The target is a bacterial phosphoribosylanthranilate isomerase.

Target sequence: MKVCGITNEEDIKICIQAGVDALGFVVEYPIDVPWNINRTFAKKLLYLVPPFITTVLVAGGENRNIVNLVKFLRPDCVLCFNRY

Starting binder sequence: SPRWFAVAVEDGELALVFLPSREKAERLAEANADAVAEAWDAMSDEEREEFYEQYRELAAELMGSGENVREPGEGNFVASFEPQ

Here is the predicted structure of the unmutated complex.
Amino acid sequence: MKVCGITNEEDIKICIQAGVDALGFVVEYPIDVPWNINRTFAKKLLYLVPPFITTVLVAGGENRNIVNLVKFLRPDCVLCFNRY
Amino acid sequence: SPRWFAVAVEDGELALVFLPSREKAERLAEANADAVAEAWDAMSDEEREEFYEQYRELAAELMGSGENVREPGEGNFVASFEPQ
């Protein structure tokens, strides 16, 4: 089971207890969506994810920015949309 | 760091998915093969070239040089890259 759009610690705790396999984070996405978070906050949230849960960065926009986010966050997986 | 990629359709859009495991990339590619082919067939030559440009740039920055790249329109594909 995968849950995307994580924005806070409470949701992470709920998802861990529910036994999810993966958690997705939408970080500095170029379209303004309600679940969009900045990279420093995303890094704090990622620290709370246990090693047995896969972390997914959902990214878009300029390729250099995507690369910088990956280097900063070190997610297990990256999902990149080809629009922008 | 991710060393493999596959093409998928997420929320009706083509996406590049970078993964640390060949097995996961192959499963994703197989699960998305029909949807990717349909989305690819609907794209203009210009859109297809933009997709390839993003792929090449991201692959070079995230994973290093690529091998075994096929056009998505001939079925979904998986590529391997050597770590930098």

All structures and binding effects described here are predicted by computation, and none has been measured.

## Trial 1: Position 54

What happens when Q54→N shortens a side chain in the binder's second helix? Predicted binding is essentially unchanged, so the starting design remains the current lead. Q54 hydrogen-bonds to target N63 and rests against target N82. Asparagine keeps both partners, with the bond to N63 now involving backbone.

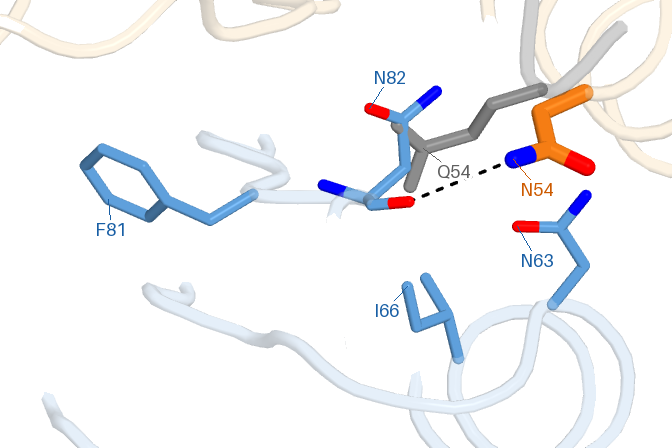
Q54→N near target N63, I66, F81 and N82, with the old side chain gray, the new one orange and target residues blue. Only one of the repeated predictions is pictured each time, with dashes for its possible hydrogen bonds; the description keeps to bonds found in a majority of the models.

## Trial 2: Position 16

Does L16→I, an exchange of isomers in the binder's second strand, make a difference? It brings a predicted gain and is carried forward. Both residues form a backbone hydrogen bond with target C80, so the contacts offer no explanation. Isoleucine's β-branched side chain generally suits strands and may steady this one.

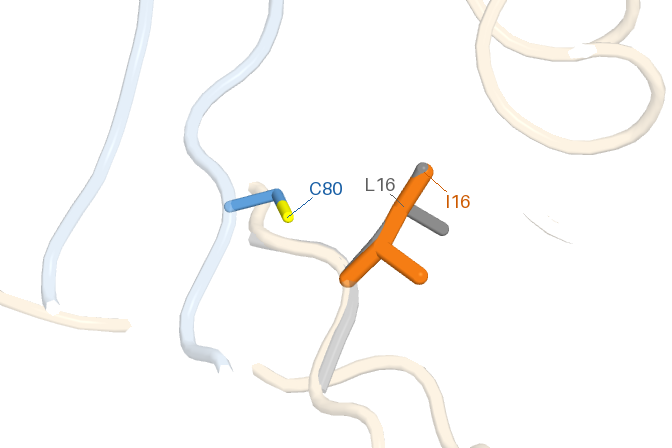
L16→I beside target C80.

## Trial 3: Positions 3 and 13

How does the binder fare with R3→Y in its opening loop and E13→M in its second strand? The modelled interaction gets stronger, making this the current lead.

R3 has no lasting contact with the target, whereas tyrosine lies against target V70 and V78 and hydrogen-bonds to the backbone of P75. Methionine keeps the contact E13 has with target F81. Elsewhere, binder E50 gains a salt bridge to target R83, and binder F51 leaves target N82. Tyrosine's ring and hydroxyl seem well matched to their site, but neither substitution is tested alone.

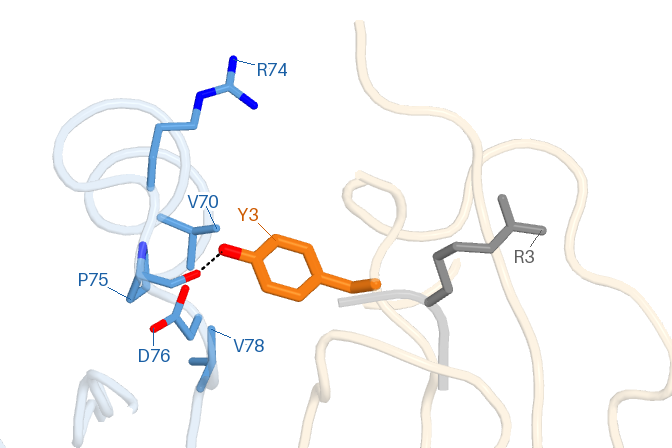
R3→Y with target V70, R74, P75, D76 and V78.

## Trial 4: Position 18

What does the smaller side chain of F18→V do in the second strand? It causes a large predicted loss and is discarded. F18 makes a backbone hydrogen bond with target V78 while its ring presses against V78 and C80. With valine, the binder cannot be placed reliably on the target, perhaps because the side chain is too short to cover this nonpolar patch.

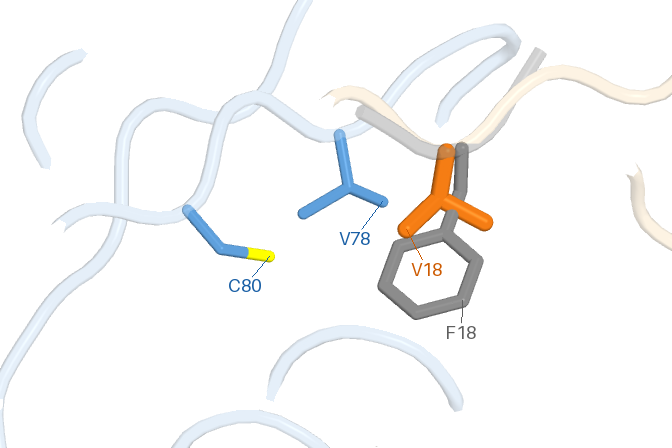
F18→V beside target V78 and C80.

## Trial 5: Positions 3, 18 and 58

What follows from three charged replacements, Y3→R, F18→E and, in the second helix, L58→E? Predicted binding is sharply reduced, and the current lead stays.

No dependable complex emerges. The original residues all touch nonpolar target surface: Y3 at V70 and V78, F18 at V78 and C80, and L58 at I66 and C80, along with polar N63. Burying charges there would probably be costly, though the blame cannot be divided among the three.

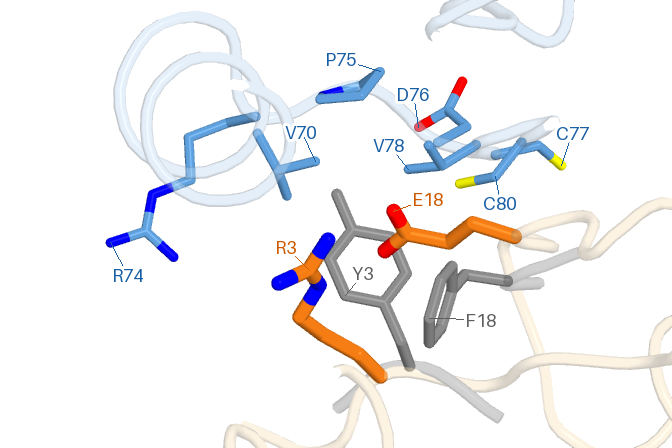
Y3→R and F18→E, laid onto the earlier design's pose, with target V70, R74 through V78, and C80.

## Trial 6: Positions 19 and 58

How do two aromatic substitutions, L19→F in the second strand and L58→Y, turn out? The predicted effect is strongly negative, and neither is kept. L19 only grazes target D76 and C77, while L58 nestles against target N63, I66 and C80. Either ring might crowd its surroundings, but the variant's placement is too uncertain to tell.

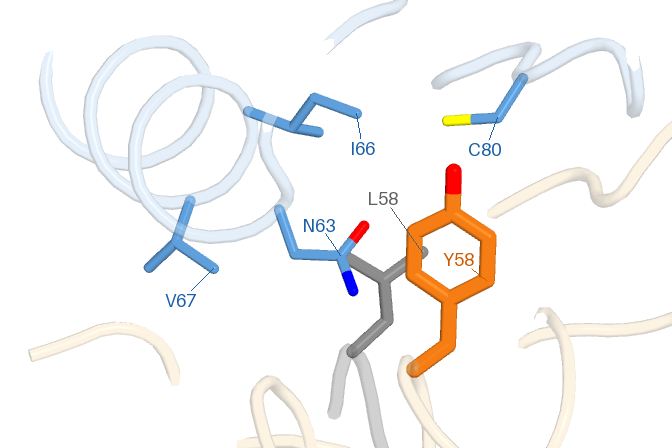
L58→Y among target N63, I66, V67 and C80.

## Trial 7: Position 19

What about L19→H alone? It is predicted to diminish binding greatly and is dropped.

Histidine sits against target C77, which leucine only brushes. Binder F51 and Q54 pick up contacts with target N82 and N63, respectively, while binder Y3 loses target V70. These shifts do not readily explain so large a loss, and they show that a closer contact need not be a better one.

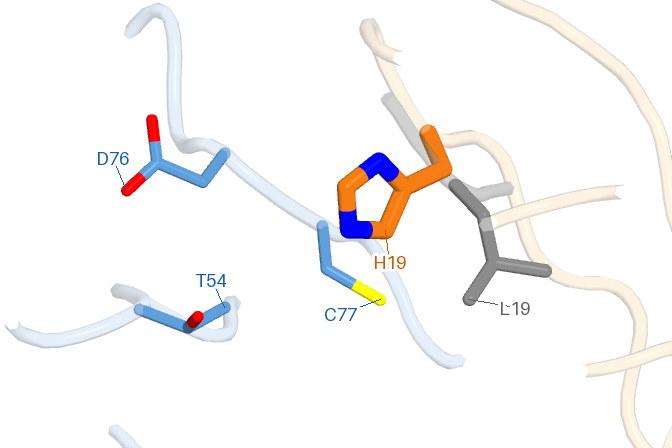
L19→H near target T54, D76 and C77.

## Trial 8: Position 50

Does reversing a charge in the second helix with E50→R matter? Predicted binding holds about level, and the current lead stands. Glutamate's salt bridge to target R83 disappears, and arginine merely skims target N82. That bridge apparently contributes little, as is common for charge pairs exposed to water.

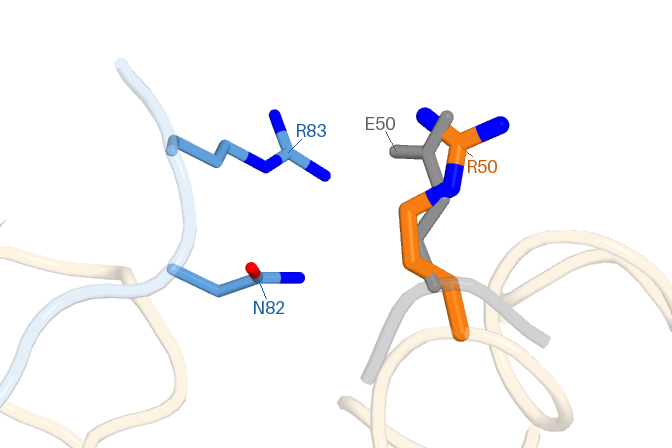
E50→R near target N82 and R83.

## Trial 9: Position 18

What is the effect of placing an amide in the second strand through F18→Q? The modelled interaction gets much weaker, so phenylalanine stays. The variant has no trustworthy docked arrangement. Glutamine is longer than valine, but its polar tip is probably a poor replacement for a ring lying on target V78 and C80.

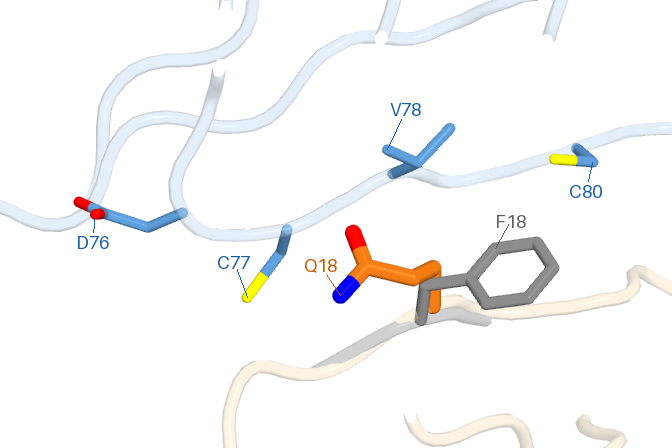
F18→Q with target D76, C77, V78 and C80.

## Trial 10: Position 54

How does Q54→N behave on the current lead? The predicted effect is again neutral, and the substitution is not adopted. Glutamine's contact with target N82 gives way to a backbone hydrogen bond with target N63, and binder E47 forms a salt bridge to target R83. Either amide seems acceptable here.

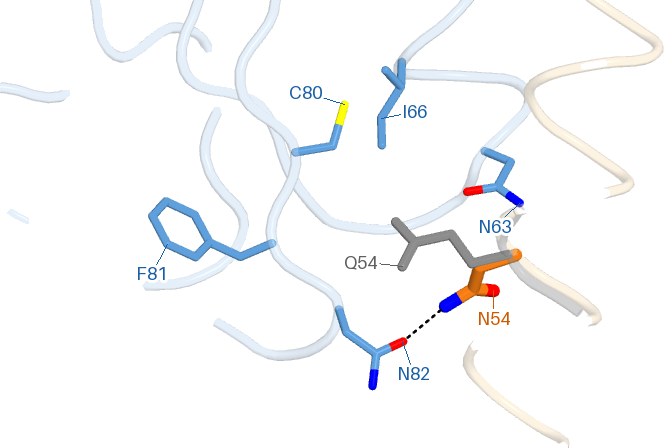
Q54→N with target N63, I66, C80, F81 and N82.

## Trial 11: Positions 13, 15 and 78

What comes of M13→Q and A15→V in the second strand, together with V78→P in a binder loop? Predicted binding is improved, and all three enter the current lead.

Glutamine preserves methionine's contact with target F81 and adds a hydrogen bond to the backbone of target R83. Valine, like alanine, touches F81 but offers more nonpolar surface. Binder position 78 makes no persistent target contact as either residue, and binder E61 gains a salt bridge to target K71. The share of each substitution is unknown.

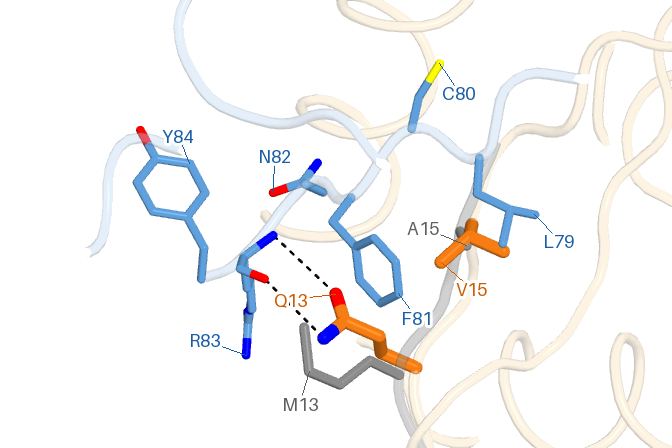
M13→Q and A15→V alongside target L79 through Y84.

## Trial 12: Positions 19 and 50

What happens when L19→H is paired with E50→A? The result is a large predicted loss, and the pair is set aside.

Leucine and histidine both touch target C77, position 50 has no stable target partner before or after, and binder F51 gains a contact with target N82. The contacts leave the loss unexplained, although trial 7 makes histidine the likelier cause.

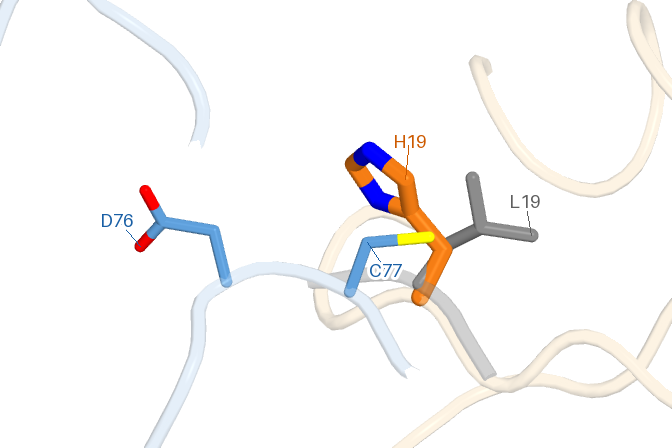
L19→H beside target D76 and C77.

## Trial 13: Positions 19 and 20

And when L19→H comes with P20→R in the adjoining loop? Predicted binding is about the same, so the current lead is retained.

Histidine stays against target C77 and hydrogen-bonds to the backbone of target D76. Arginine keeps proline's contact with D76, bonds to the backbone of target R74 and adds a backbone-to-backbone bond with D76, helped perhaps by the amide hydrogen that proline lacks. Meanwhile, binder Y3 loses target V78 and binder L62 loses target V67. The new bonds may offset a cost of histidine, but P20→R is not tested separately.

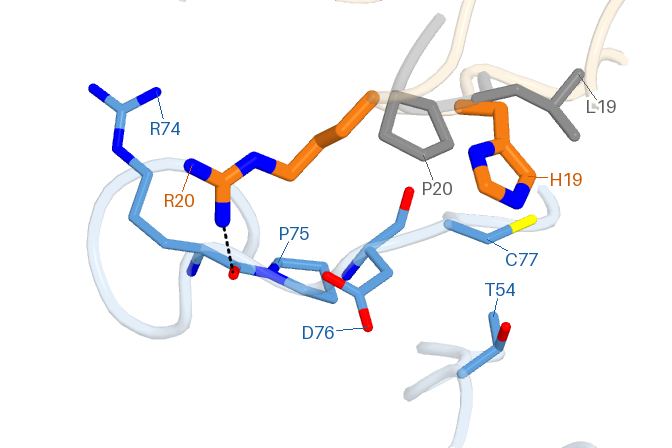
P20→R and L19→H with target T54 and R74 through C77.

## Trial 14: Positions 15 and 50

What do the larger side chains of V15→M and E50→Y bring? Their predicted effect is negative, and they are not carried forward.

Methionine takes over valine's contact with target F81. Tyrosine, unlike the unengaged glutamate, lies against target R83 and Y84 and hydrogen-bonds to the R83 backbone. Binder E47 also reaches Y84, but binder Q13 loses F81. Methionine may be crowding Q13 away from that ring, though either substitution could be responsible.

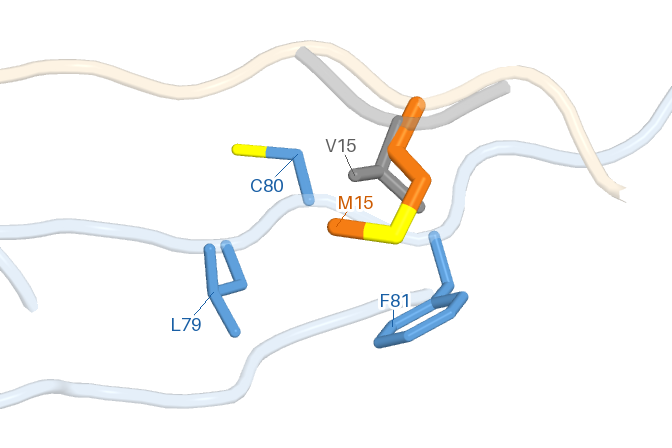
V15→M next to target L79, C80 and F81.

## Trial 15: Positions 18, 47 and 58

How does F18→I fare alongside E47→D and L58→S in the second helix? The combination is predicted to diminish binding severely and is rejected.

The model finds no convincing way to seat this binder. In the current lead, F18 covers target V78 and C80, E47 pairs with target R83, and L58 meets target N63, I66 and C80. Shrinking both nonpolar residues may leave the surface around C80 poorly filled, but the effects cannot be separated.

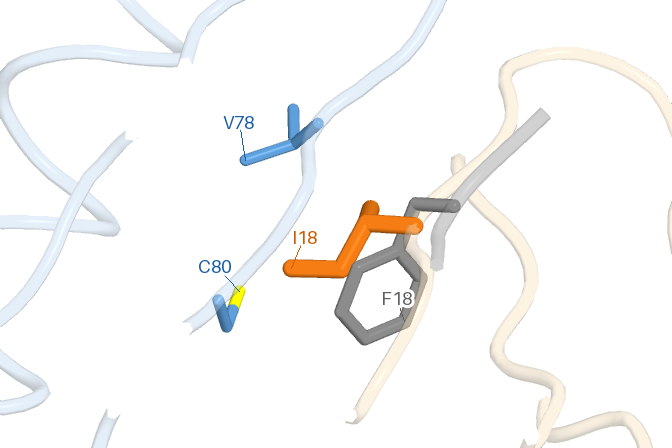
F18→I beside target V78 and C80.

## Trial 16: Position 18

What happens with the flexible, sulfur-containing side chain of F18→M? It is predicted to boost binding and joins the current lead.

Methionine keeps both the backbone bond and the packing with target V78, while giving up C80. Binder S1 gains a backbone hydrogen bond to target R74, binder Q54 and L62 settle against target N63 and K71, respectively, and binder Y3 loses V78. A ring is evidently optional. Methionine may suit the site because it is less polar than glutamine or glutamate, and longer and more pliable than valine or isoleucine.

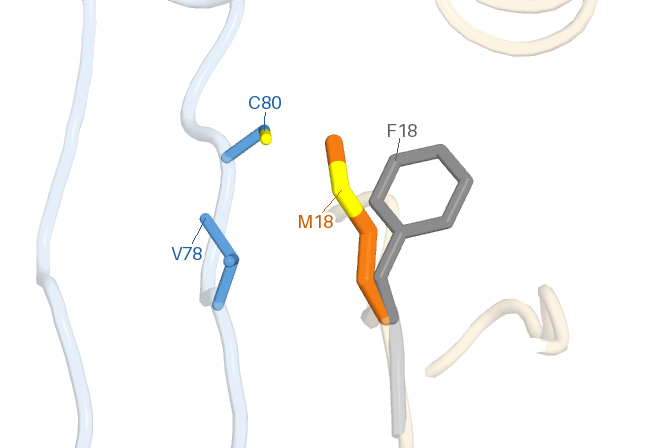
F18→M beside target V78 and C80.

## What the target favors

The best design overall carries R3→Y, E13→Q, A15→V, L16→I, F18→M and V78→P. Its modelled interface is confident, and its predicted binding is much improved over the start.

Final binder sequence: SPYWFAVAVEDGQLVIVMLPSREKAERLAEANADAVAEAWDAMSDEEREEFYEQYRELAAELMGSGENVREPGEGNFPASFEPQ

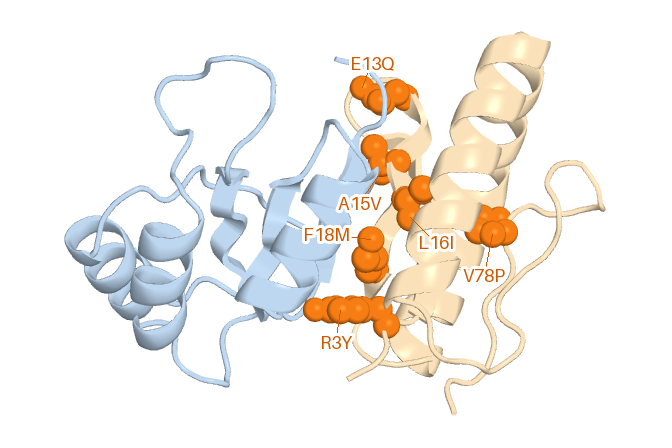
The final complex, with the target pale blue, the binder pale orange and side chains that differ from the start shown as orange spheres.

The predictions favor a binder strand paired with the target's strand, through backbone bonds from binder 16 to target C80 and from binder 18 to target V78. Isoleucine is preferred to leucine at 16. Position 18 favors a long nonpolar side chain, with methionine ahead of phenylalanine. Binder V17 covers target L79, while V15 and Q13, introduced together, meet target F81.

Beside the strand, the favored design sets binder L58 and L62 against the target helix bearing I66, V67 and V70. Binder Y3 also touches V70 and bonds to the target backbone at P75. Polar partners complete the interface, with binder Q54 and E57 at target N63 and binder E61 at target K71. Position 54 accepts either amide, and the charge at 50 appears to matter little.

The predictions argue against short, β-branched or polar residues at 18, and against histidine at 19 unless R20 accompanies it. Charged, aromatic and small replacements for L58 all accompany large predicted losses, though only in combinations, so leucine is the cautious choice.